Design review of a minibinder for a Thauera terpenica DNA methyl-transfer enzyme

The target was methylated-DNA--[protein]-cysteine S-methyltransferase from Thauera terpenica.

Target sequence: MSDLDAVIALPFGPLGIRSAGAELSELIFLAPDSTLQEPENDTARAAAVALHAWFDDPAAALALPLRACGTPFQRRVWAAISAIPPGQTRSYGELARQLGSAARAVGQACGANPFPLIVPCHRVTSAQGLGGFAHSSGGWLLEVKRWLLRHEGAT

Starting binder sequence: NEELLEEYMEAFAEAVESGEVKTEDEFDDEFAEIMVEMRMFGLSREQKERFSEFVDEIWEELQ

Predicted structure:
Amino acid sequence: MSDLDAVIALPFGPLGIRSAGAELSELIFLAPDSTLQEPENDTARAAAVALHAWFDDPAAALALPLRACGTPFQRRVWAAISAIPPGQTRSYGELARQLGSAARAVGQACGANPFPLIVPCHRVTSAQGLGGFAHSSGGWLLEVKRWLLRHEGAT
Amino acid sequence: NEELLEEYMEAFAEAVESGEVKTEDEFDDEFAEIMVEMRMFGLSREQKERFSEFVDEIWEELQ
Repeated sequence: MSDLDAVIALPFGPLGIRSAGAELSELIFLAPDSTLQEPENDTARAAAVALHAWFDDPAAALALPLRACGTPFQRRVWAAISAIPPGQTRSYGELARQLGSAARAVGQACGANPFPLIVPCHRVTSAQGLGGFAHSSGGWLLEVKRWLLRHEGAT
Repeated sequence: NEELLEEYMEAFAEAVESGEVKTEDEFDDEFAEIMVEMRMFGLSREQKERFSEFVDEIWEELQ
């Protein structure tokens, strides 16, 4: 929390922004009661502006300078996710078949994504939705995912 | 975040016990969804690895 360069309010809840120089290093969904924090540098401020604009128009491009990271496989998964247009979804199995891999490996790569929203992992869904279904403490995060999909016209 | 990891492990085990998660595809699908949620909550790599090992153990017990 003290290491974040901004905590901004978005319609679904607070989002933490971490930057490294002129690049973003991480985006983090935060609990609804998290304390907001004004951007501490120009990179975080530009990200905040872009994110607010994106939520006004889900078809707007969300292109921000991202710190390079991830294994070659992780990058392949993240690229496949980034190719999913707003308003569409893919299952983990569909991505796995596209990549010549397995849904479990795709899920591990999704779980390593430091840039949710920008790499739109919310557009990857299970057929059953059991993760959010089974957890009371995870309910607000499932609502964030549902909000994002609805905002993009996918549901 | 240790409490949230335990909640995911418990919920996954309950879904398997109830028959909601049964096939290999269902295991993989639910695992993947939870990994994404754990990332969004900011759980550590070690915590996610512990969940992965937990799921593997349950799958092996069913074989």

All structures, and every gain, loss or tie in binding, were computed rather than measured.

The first round changed the binder's phenylalanine 41 to leucine. Phe41, in the second helix, had rested against the target's Gly138, Trp140 and Leu141. The variant was predicted to be a far stronger binder than the starting design, and it became the best design so far. Leu41 kept Trp140 and Leu141, while binder residues 30 and 34 reached target Phe133. The smaller hydrophobic side chain probably let the helix settle more closely.

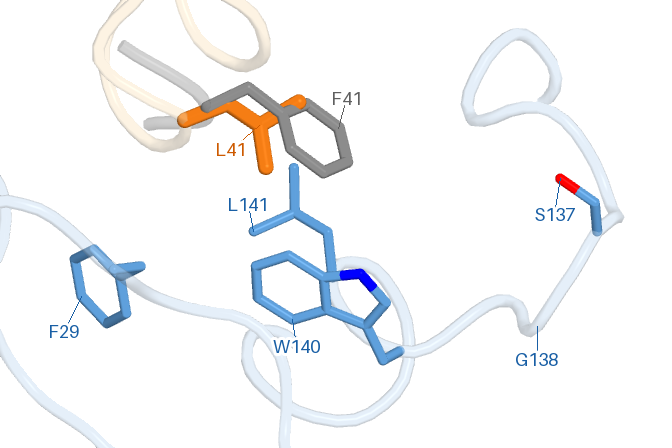
Phenylalanine 41 to leucine near target Trp140 and Leu141, with the old side chain gray, the new one orange and target residues blue. These views use one predicted model apiece and draw its polar contacts as dashes; the text goes by what most predictions agree on, which may be fewer bonds.

Round two changed the binder's aspartate 29 to asparagine and aspartate 56 to glutamate. Asp29, in the second helix, had touched target Ser126 and hydrogen-bonded to the Ala127 backbone; Asp56, in the third, had formed a salt bridge with target Arg104. The model indicated a weaker interface, and both mutations were dropped. Glu56 kept the salt bridge, but Asn29 only grazed the target. The lost backbone bond was a plausible cause, though neither mutation was tested alone.

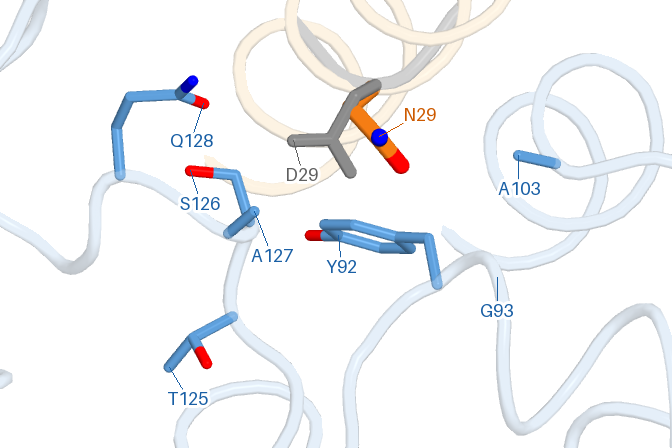
Aspartate 29 to asparagine near target Tyr92, Ser126 and Ala127.

Round three changed the binder's glutamate 33 to aspartate. Glu33 had hydrogen-bonded to target Tyr92 and the Gly131 backbone and paired with Lys145. Predicted affinity exceeded that of the best design so far, and Asp33 was kept. It held only Tyr92, so the contacts did not explain the gain. Perhaps a shorter acid made that bond with less strain.

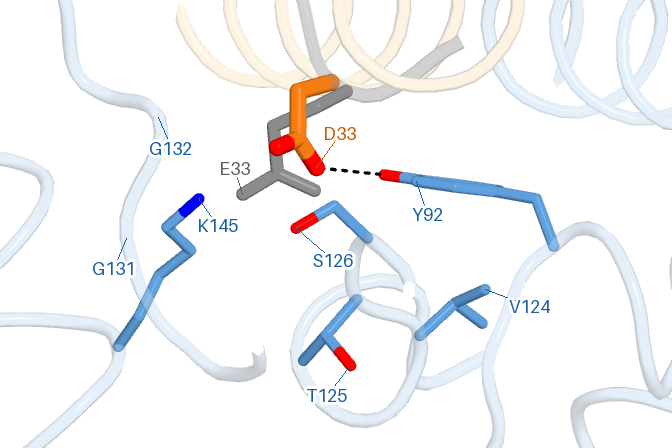
Glutamate 33 to aspartate near target Tyr92, Gly131 and Lys145.

Round four changed the binder's alanine 11 to glutamate. Ala11, in the first helix, had only brushed target His135. The mutation made the modelled binder less sticky toward the target and was set aside. Glu11 gained a hydrogen bond to target Ser136, but binder Met35 and Lys48 stopped packing against Gly111. In this setting, the new bond may have cost a good fit elsewhere.

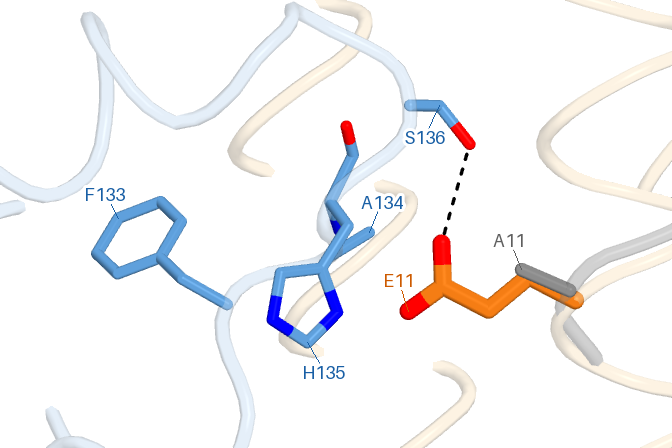
Alanine 11 to glutamate near target His135 and Ser136.

Round five changed the binder's glutamate 7 to glutamine and alanine 32 to leucine. Glu7 had skimmed target Ser137, and Ala32 had sat against Tyr92. Together the mutations greatly weakened predicted binding, and neither was kept. Gln7 made no lasting contact. Leu32 additionally reached target Arg104 and Gly107, while binder Asp28, Phe31 and Met35 each lost packing. Leucine may have wedged the helix away, although position 7 could also have contributed.

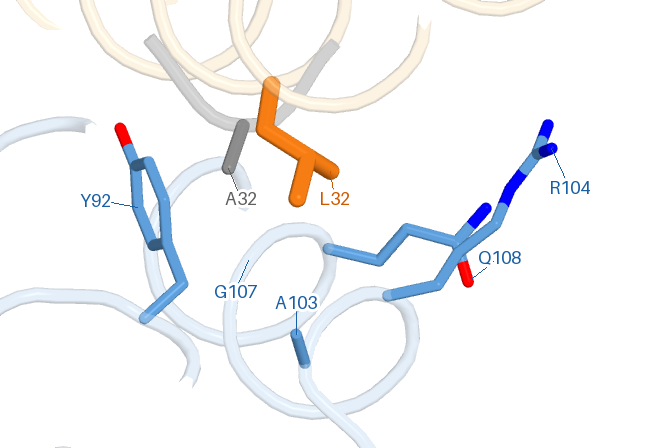
Alanine 32 to leucine near target Tyr92, Arg104 and Gly107.

Round six changed the binder's valine 36 to isoleucine. Val36 had nestled among target Tyr92, Cys110 and Cys121. Predicted recognition of the target was about the same, so valine stayed. Ile36 touched the same residues, suggesting that this hydrophobic pocket tolerated an extra carbon without rewarding it.

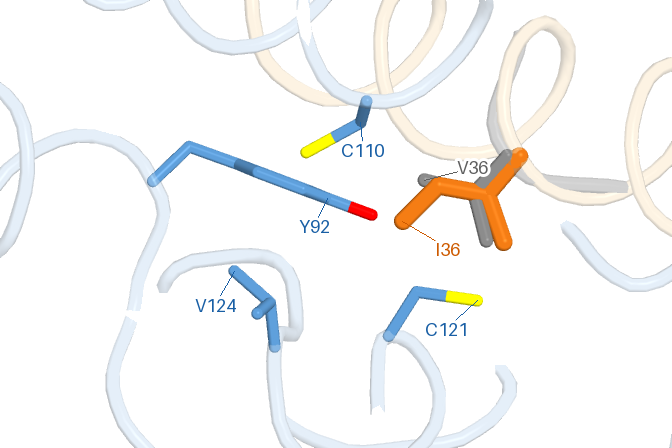
Valine 36 to isoleucine near target Tyr92, Cys110 and Cys121.

Round seven changed the binder's methionine 40 to leucine. Met40 had lain against target Phe29, Pro116, Cys121, Leu141 and Lys145, with a backbone-to-backbone hydrogen bond to Phe29. Built from the best design so far, the variant was predicted to be a much weaker binder and was discarded. Leu40 lost Cys121, Lys145 and the backbone bond. Methionine's long, flexible chain probably fitted where a branched one could not.

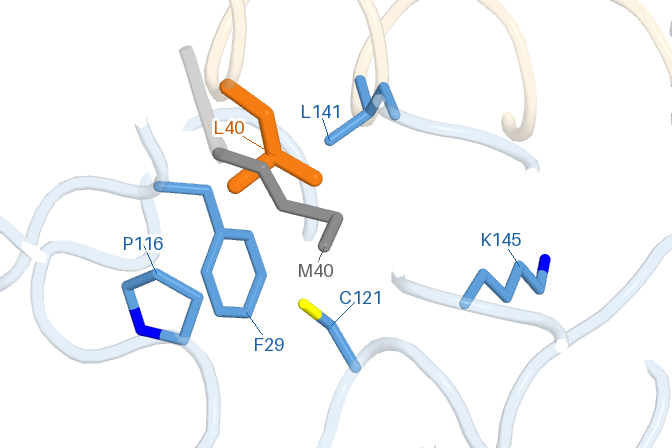
Methionine 40 to leucine near target Phe29, Pro116 and Leu141.

Round eight changed the binder's methionine 40 to isoleucine and aspartate 56 to glutamate, again altering the residues that met target Phe29 and Arg104. The model pointed to a much weaker interface, and the pair was dropped. Glu56 preserved its salt bridge, whereas Ile40 retained only packing on target Phe29 and Leu141. The resemblance to round seven made branching at position 40 the likelier cause.

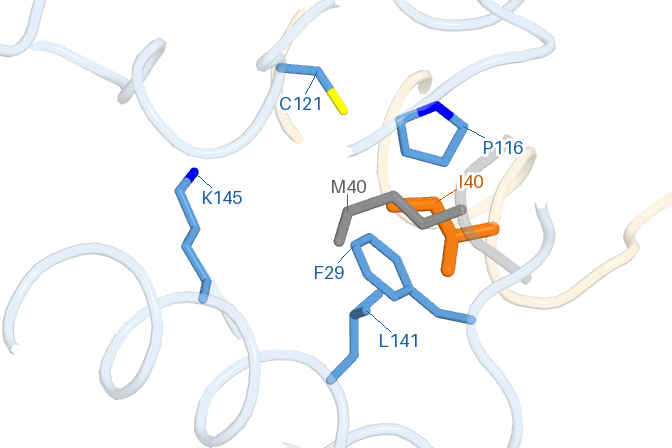
Methionine 40 to isoleucine near target Phe29, Pro116 and Leu141.

Round nine changed the binder's asparagine 1 to leucine. Asn1, just before the first helix, had made no lasting target contact. Computed affinity fell far below that of the best design so far, and asparagine stayed. Leu1 made no lasting contact either, though packing on target Gly111 was lost elsewhere. Direct contacts offered no explanation; asparagine often caps the start of a helix and may have done so here.

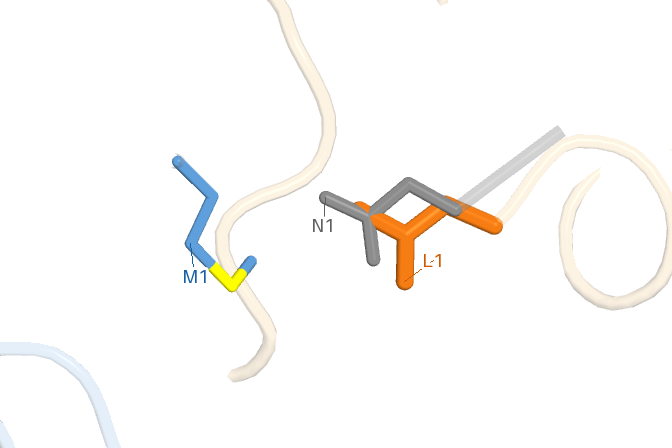
Asparagine 1 to leucine, shown with target Met1.

Round ten changed the binder's glutamate 37 to alanine and arginine 39 to alanine. Glu37 had touched target Leu141 and paired with Lys145. Arg39 had formed a salt bridge with target Glu26 and hydrogen bonds to the backbones of Leu27, Asn113 and Pro114. The modelled binder became stickier, and both alanines were carried forward. Ala37 only grazed the target and Ala39 rested on Gly111, while binder Phe27 and Asp28 gained contacts with target Arg104. The long charged side chains may have cost more to immobilize and strip of water than their bonds repaid, but their separate effects were unknown.

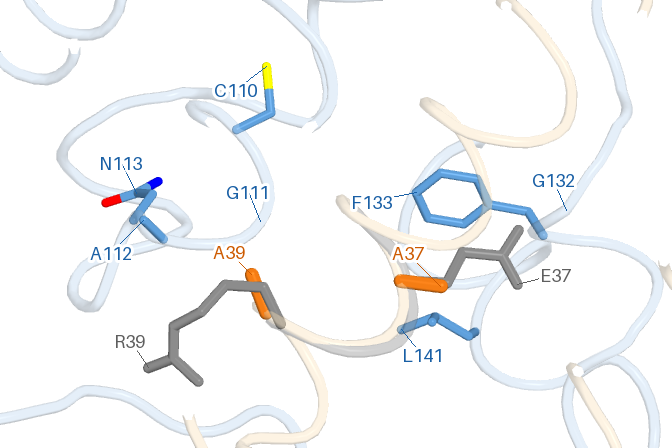
Glutamate 37 to alanine and arginine 39 to alanine near target Gly111, Asn113, Phe133 and Leu141.

Round eleven changed the binder's glutamate 26 to aspartate and aspartate 33 to tryptophan. Glu26 had brushed target Gln128, and Asp33 had hydrogen-bonded to Tyr92 and Ser126. The pair sharply weakened predicted binding and was not kept. Asp26 remained peripheral, while Trp33 traded those bonds for contacts with target Leu130 and Gly131. A bulky ring in this small polar site was the likelier problem, though it was not tested alone.

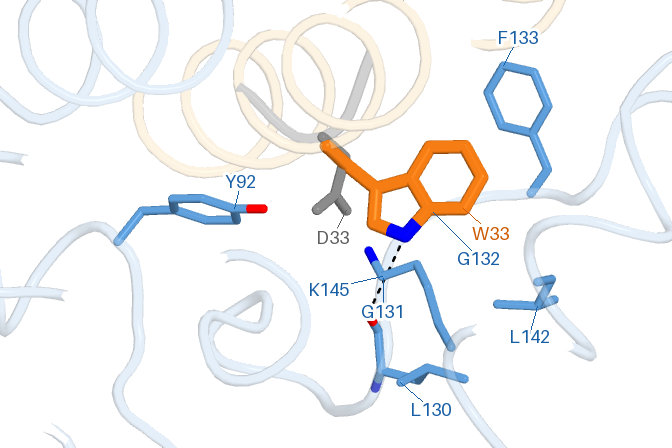
Aspartate 33 to tryptophan near target Tyr92, Leu130 and Gly131.

Round twelve changed the binder's alanine 39, which had rested on target Gly111, to asparagine. Predicted recognition was poorer, so alanine stayed. Asn39 kept Gly111 and added a hydrogen bond to the target's Asn113 backbone, but binder Phe31 and Met35 came away from Gly107. As perhaps with arginine, a polar bond here seemed not to pay for the larger side chain.

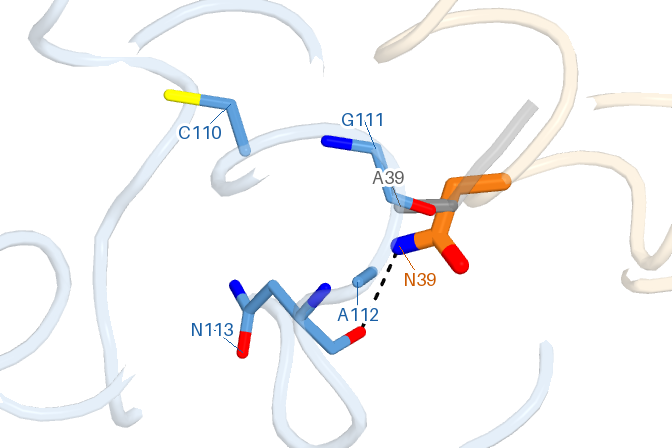
Alanine 39 to asparagine near target Gly111 and Asn113.

Round thirteen changed the binder's alanine 11 to glutamate and alanine 32 to glycine. Ala11 had leaned on target His135, and Ala32 on Tyr92. This variant was predicted to bind more strongly than the best design so far and replaced it. Glu11 lay along target Ala134 and His135, hydrogen-bonding to Ser136 and the loop backbone, while the Gly32 backbone bonded to Tyr92. Glu11 alone had fared worse in round four, so its value apparently depended on context. Glycine may have allowed a closer approach, but positions 37 and 39 had also changed since then.

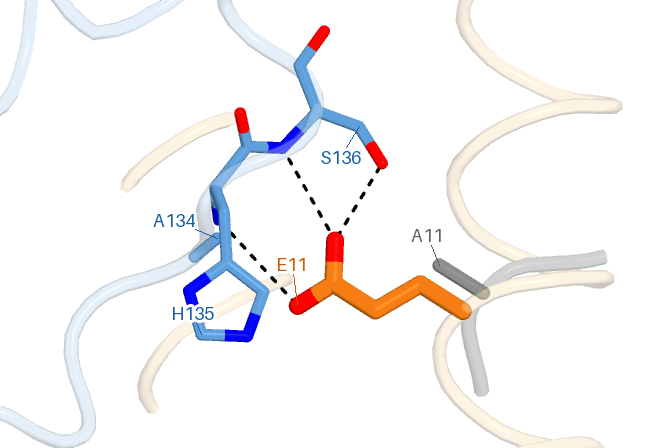
Alanine 11 to glutamate near target Ala134, His135 and Ser136.

Round fourteen changed the binder's leucine 41 to phenylalanine and lysine 48 to histidine. Leu41 had contacted target Trp140 and Leu141; Lys48, in the third helix, had hydrogen-bonded to the Gly111 backbone. The modelled interface weakened greatly, and both mutations were discarded. His48 preserved its contacts, but Phe41 exchanged target Leu141 for Phe29, and the first helix lost contacts with Ala134 and Ser136. This agreed with round one, although histidine may have shared the blame.

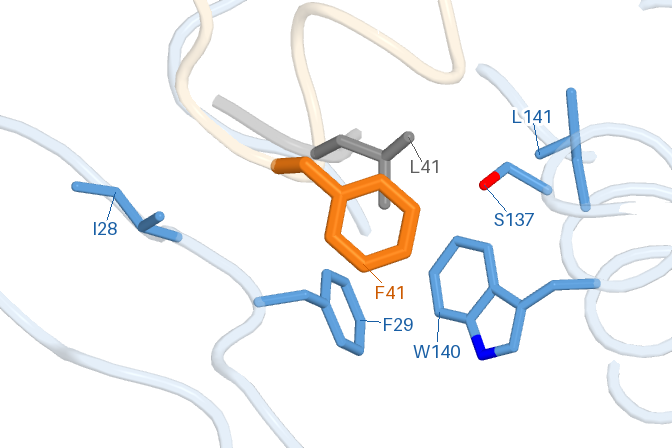
Leucine 41 to phenylalanine near target Phe29, Trp140 and Leu141.

Round fifteen changed the binder's asparagine 1 to isoleucine and tryptophan 59 to glutamine. Asn1 had grazed target Met1, and Trp59, in the third helix, had grazed Arg104. Expected affinity trailed the best design so far by a wide margin, and neither mutation was kept. Ile1 had no stable contact and Gln59 hydrogen-bonded to Arg104, but binder Glu7 and Glu11 lost bonds to target Ser136. Losing a helix cap or a large aromatic side chain could have unsettled the binder's own fold.

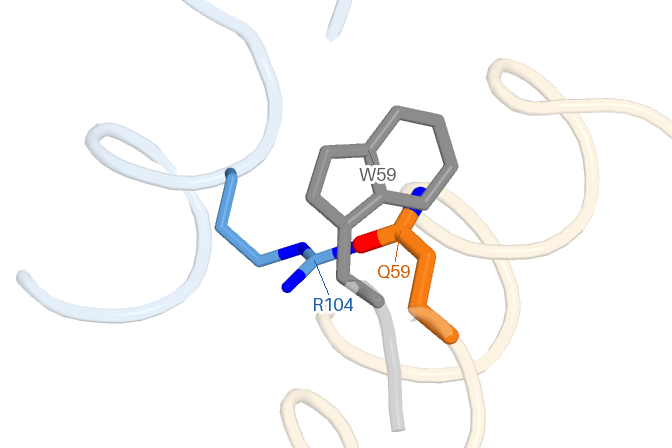
Tryptophan 59 to glutamine near target Arg104.

Round sixteen again changed the binder's valine 36 to isoleucine, in the pocket of target Tyr92, Cys110 and Cys121. The modelled binder was about as sticky as before, and valine stayed. Ile36 additionally reached target Val124, again suggesting spare room that brought little benefit when filled.

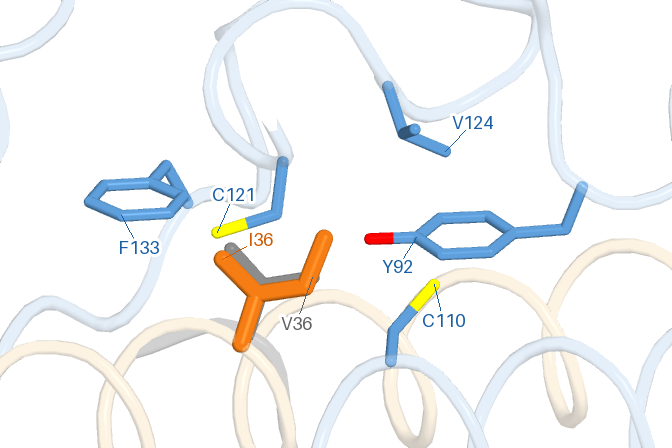
Valine 36 to isoleucine near target Tyr92, Cys110, Cys121 and Val124.

The best design overall came from round thirteen and was predicted to bind far better than the start, with a confidently modelled interface. It carried the mutations to Glu11, Gly32, Asp33, Ala37, Ala39 and Leu41.

Final binder sequence: NEELLEEYMEEFAEAVESGEVKTEDEFDDEFGDIMVAMAMLGLSREQKERFSEFVDEIWEELQ

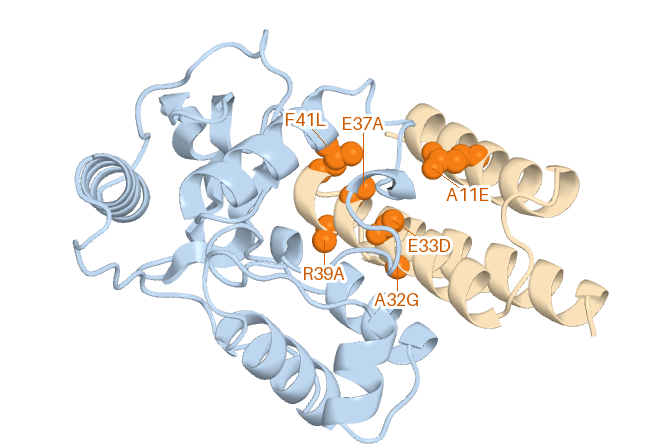
The whole final complex, with the target pale blue, the binder pale orange and side chains that differ from the start as orange spheres.

The predictions favored a closely seated second helix with a hydrophobic core of contacts: binder Val36 or Ile36 against target Tyr92, Cys110 and Cys121, unbranched Met40 against Phe29, Pro116 and Leu141, and Leu41 against Trp140 and Leu141. Binder Phe31 and Met35 covered target Gly107 and Gln108. Acids supplied the main polar anchors, with binder Asp33 at target Tyr92 and Ser126, Asp29 at the Ala127 backbone, and Asp28 and Asp56 at Arg104. The best designs had small residues at binder positions 32, 37 and 39, and Glu11 at target Ser136 was favored only in that company.

The predictions argued against branching at binder position 40, phenylalanine at 41, asparagine at 39 and a hydrophobic replacement for Asn1. Less certainly, because those mutations came in pairs, they disfavored bulk at 32 or 33 and the loss of Asp29 or Trp59. An added hydrogen bond was repeatedly too little to improve predicted binding when the fit loosened elsewhere.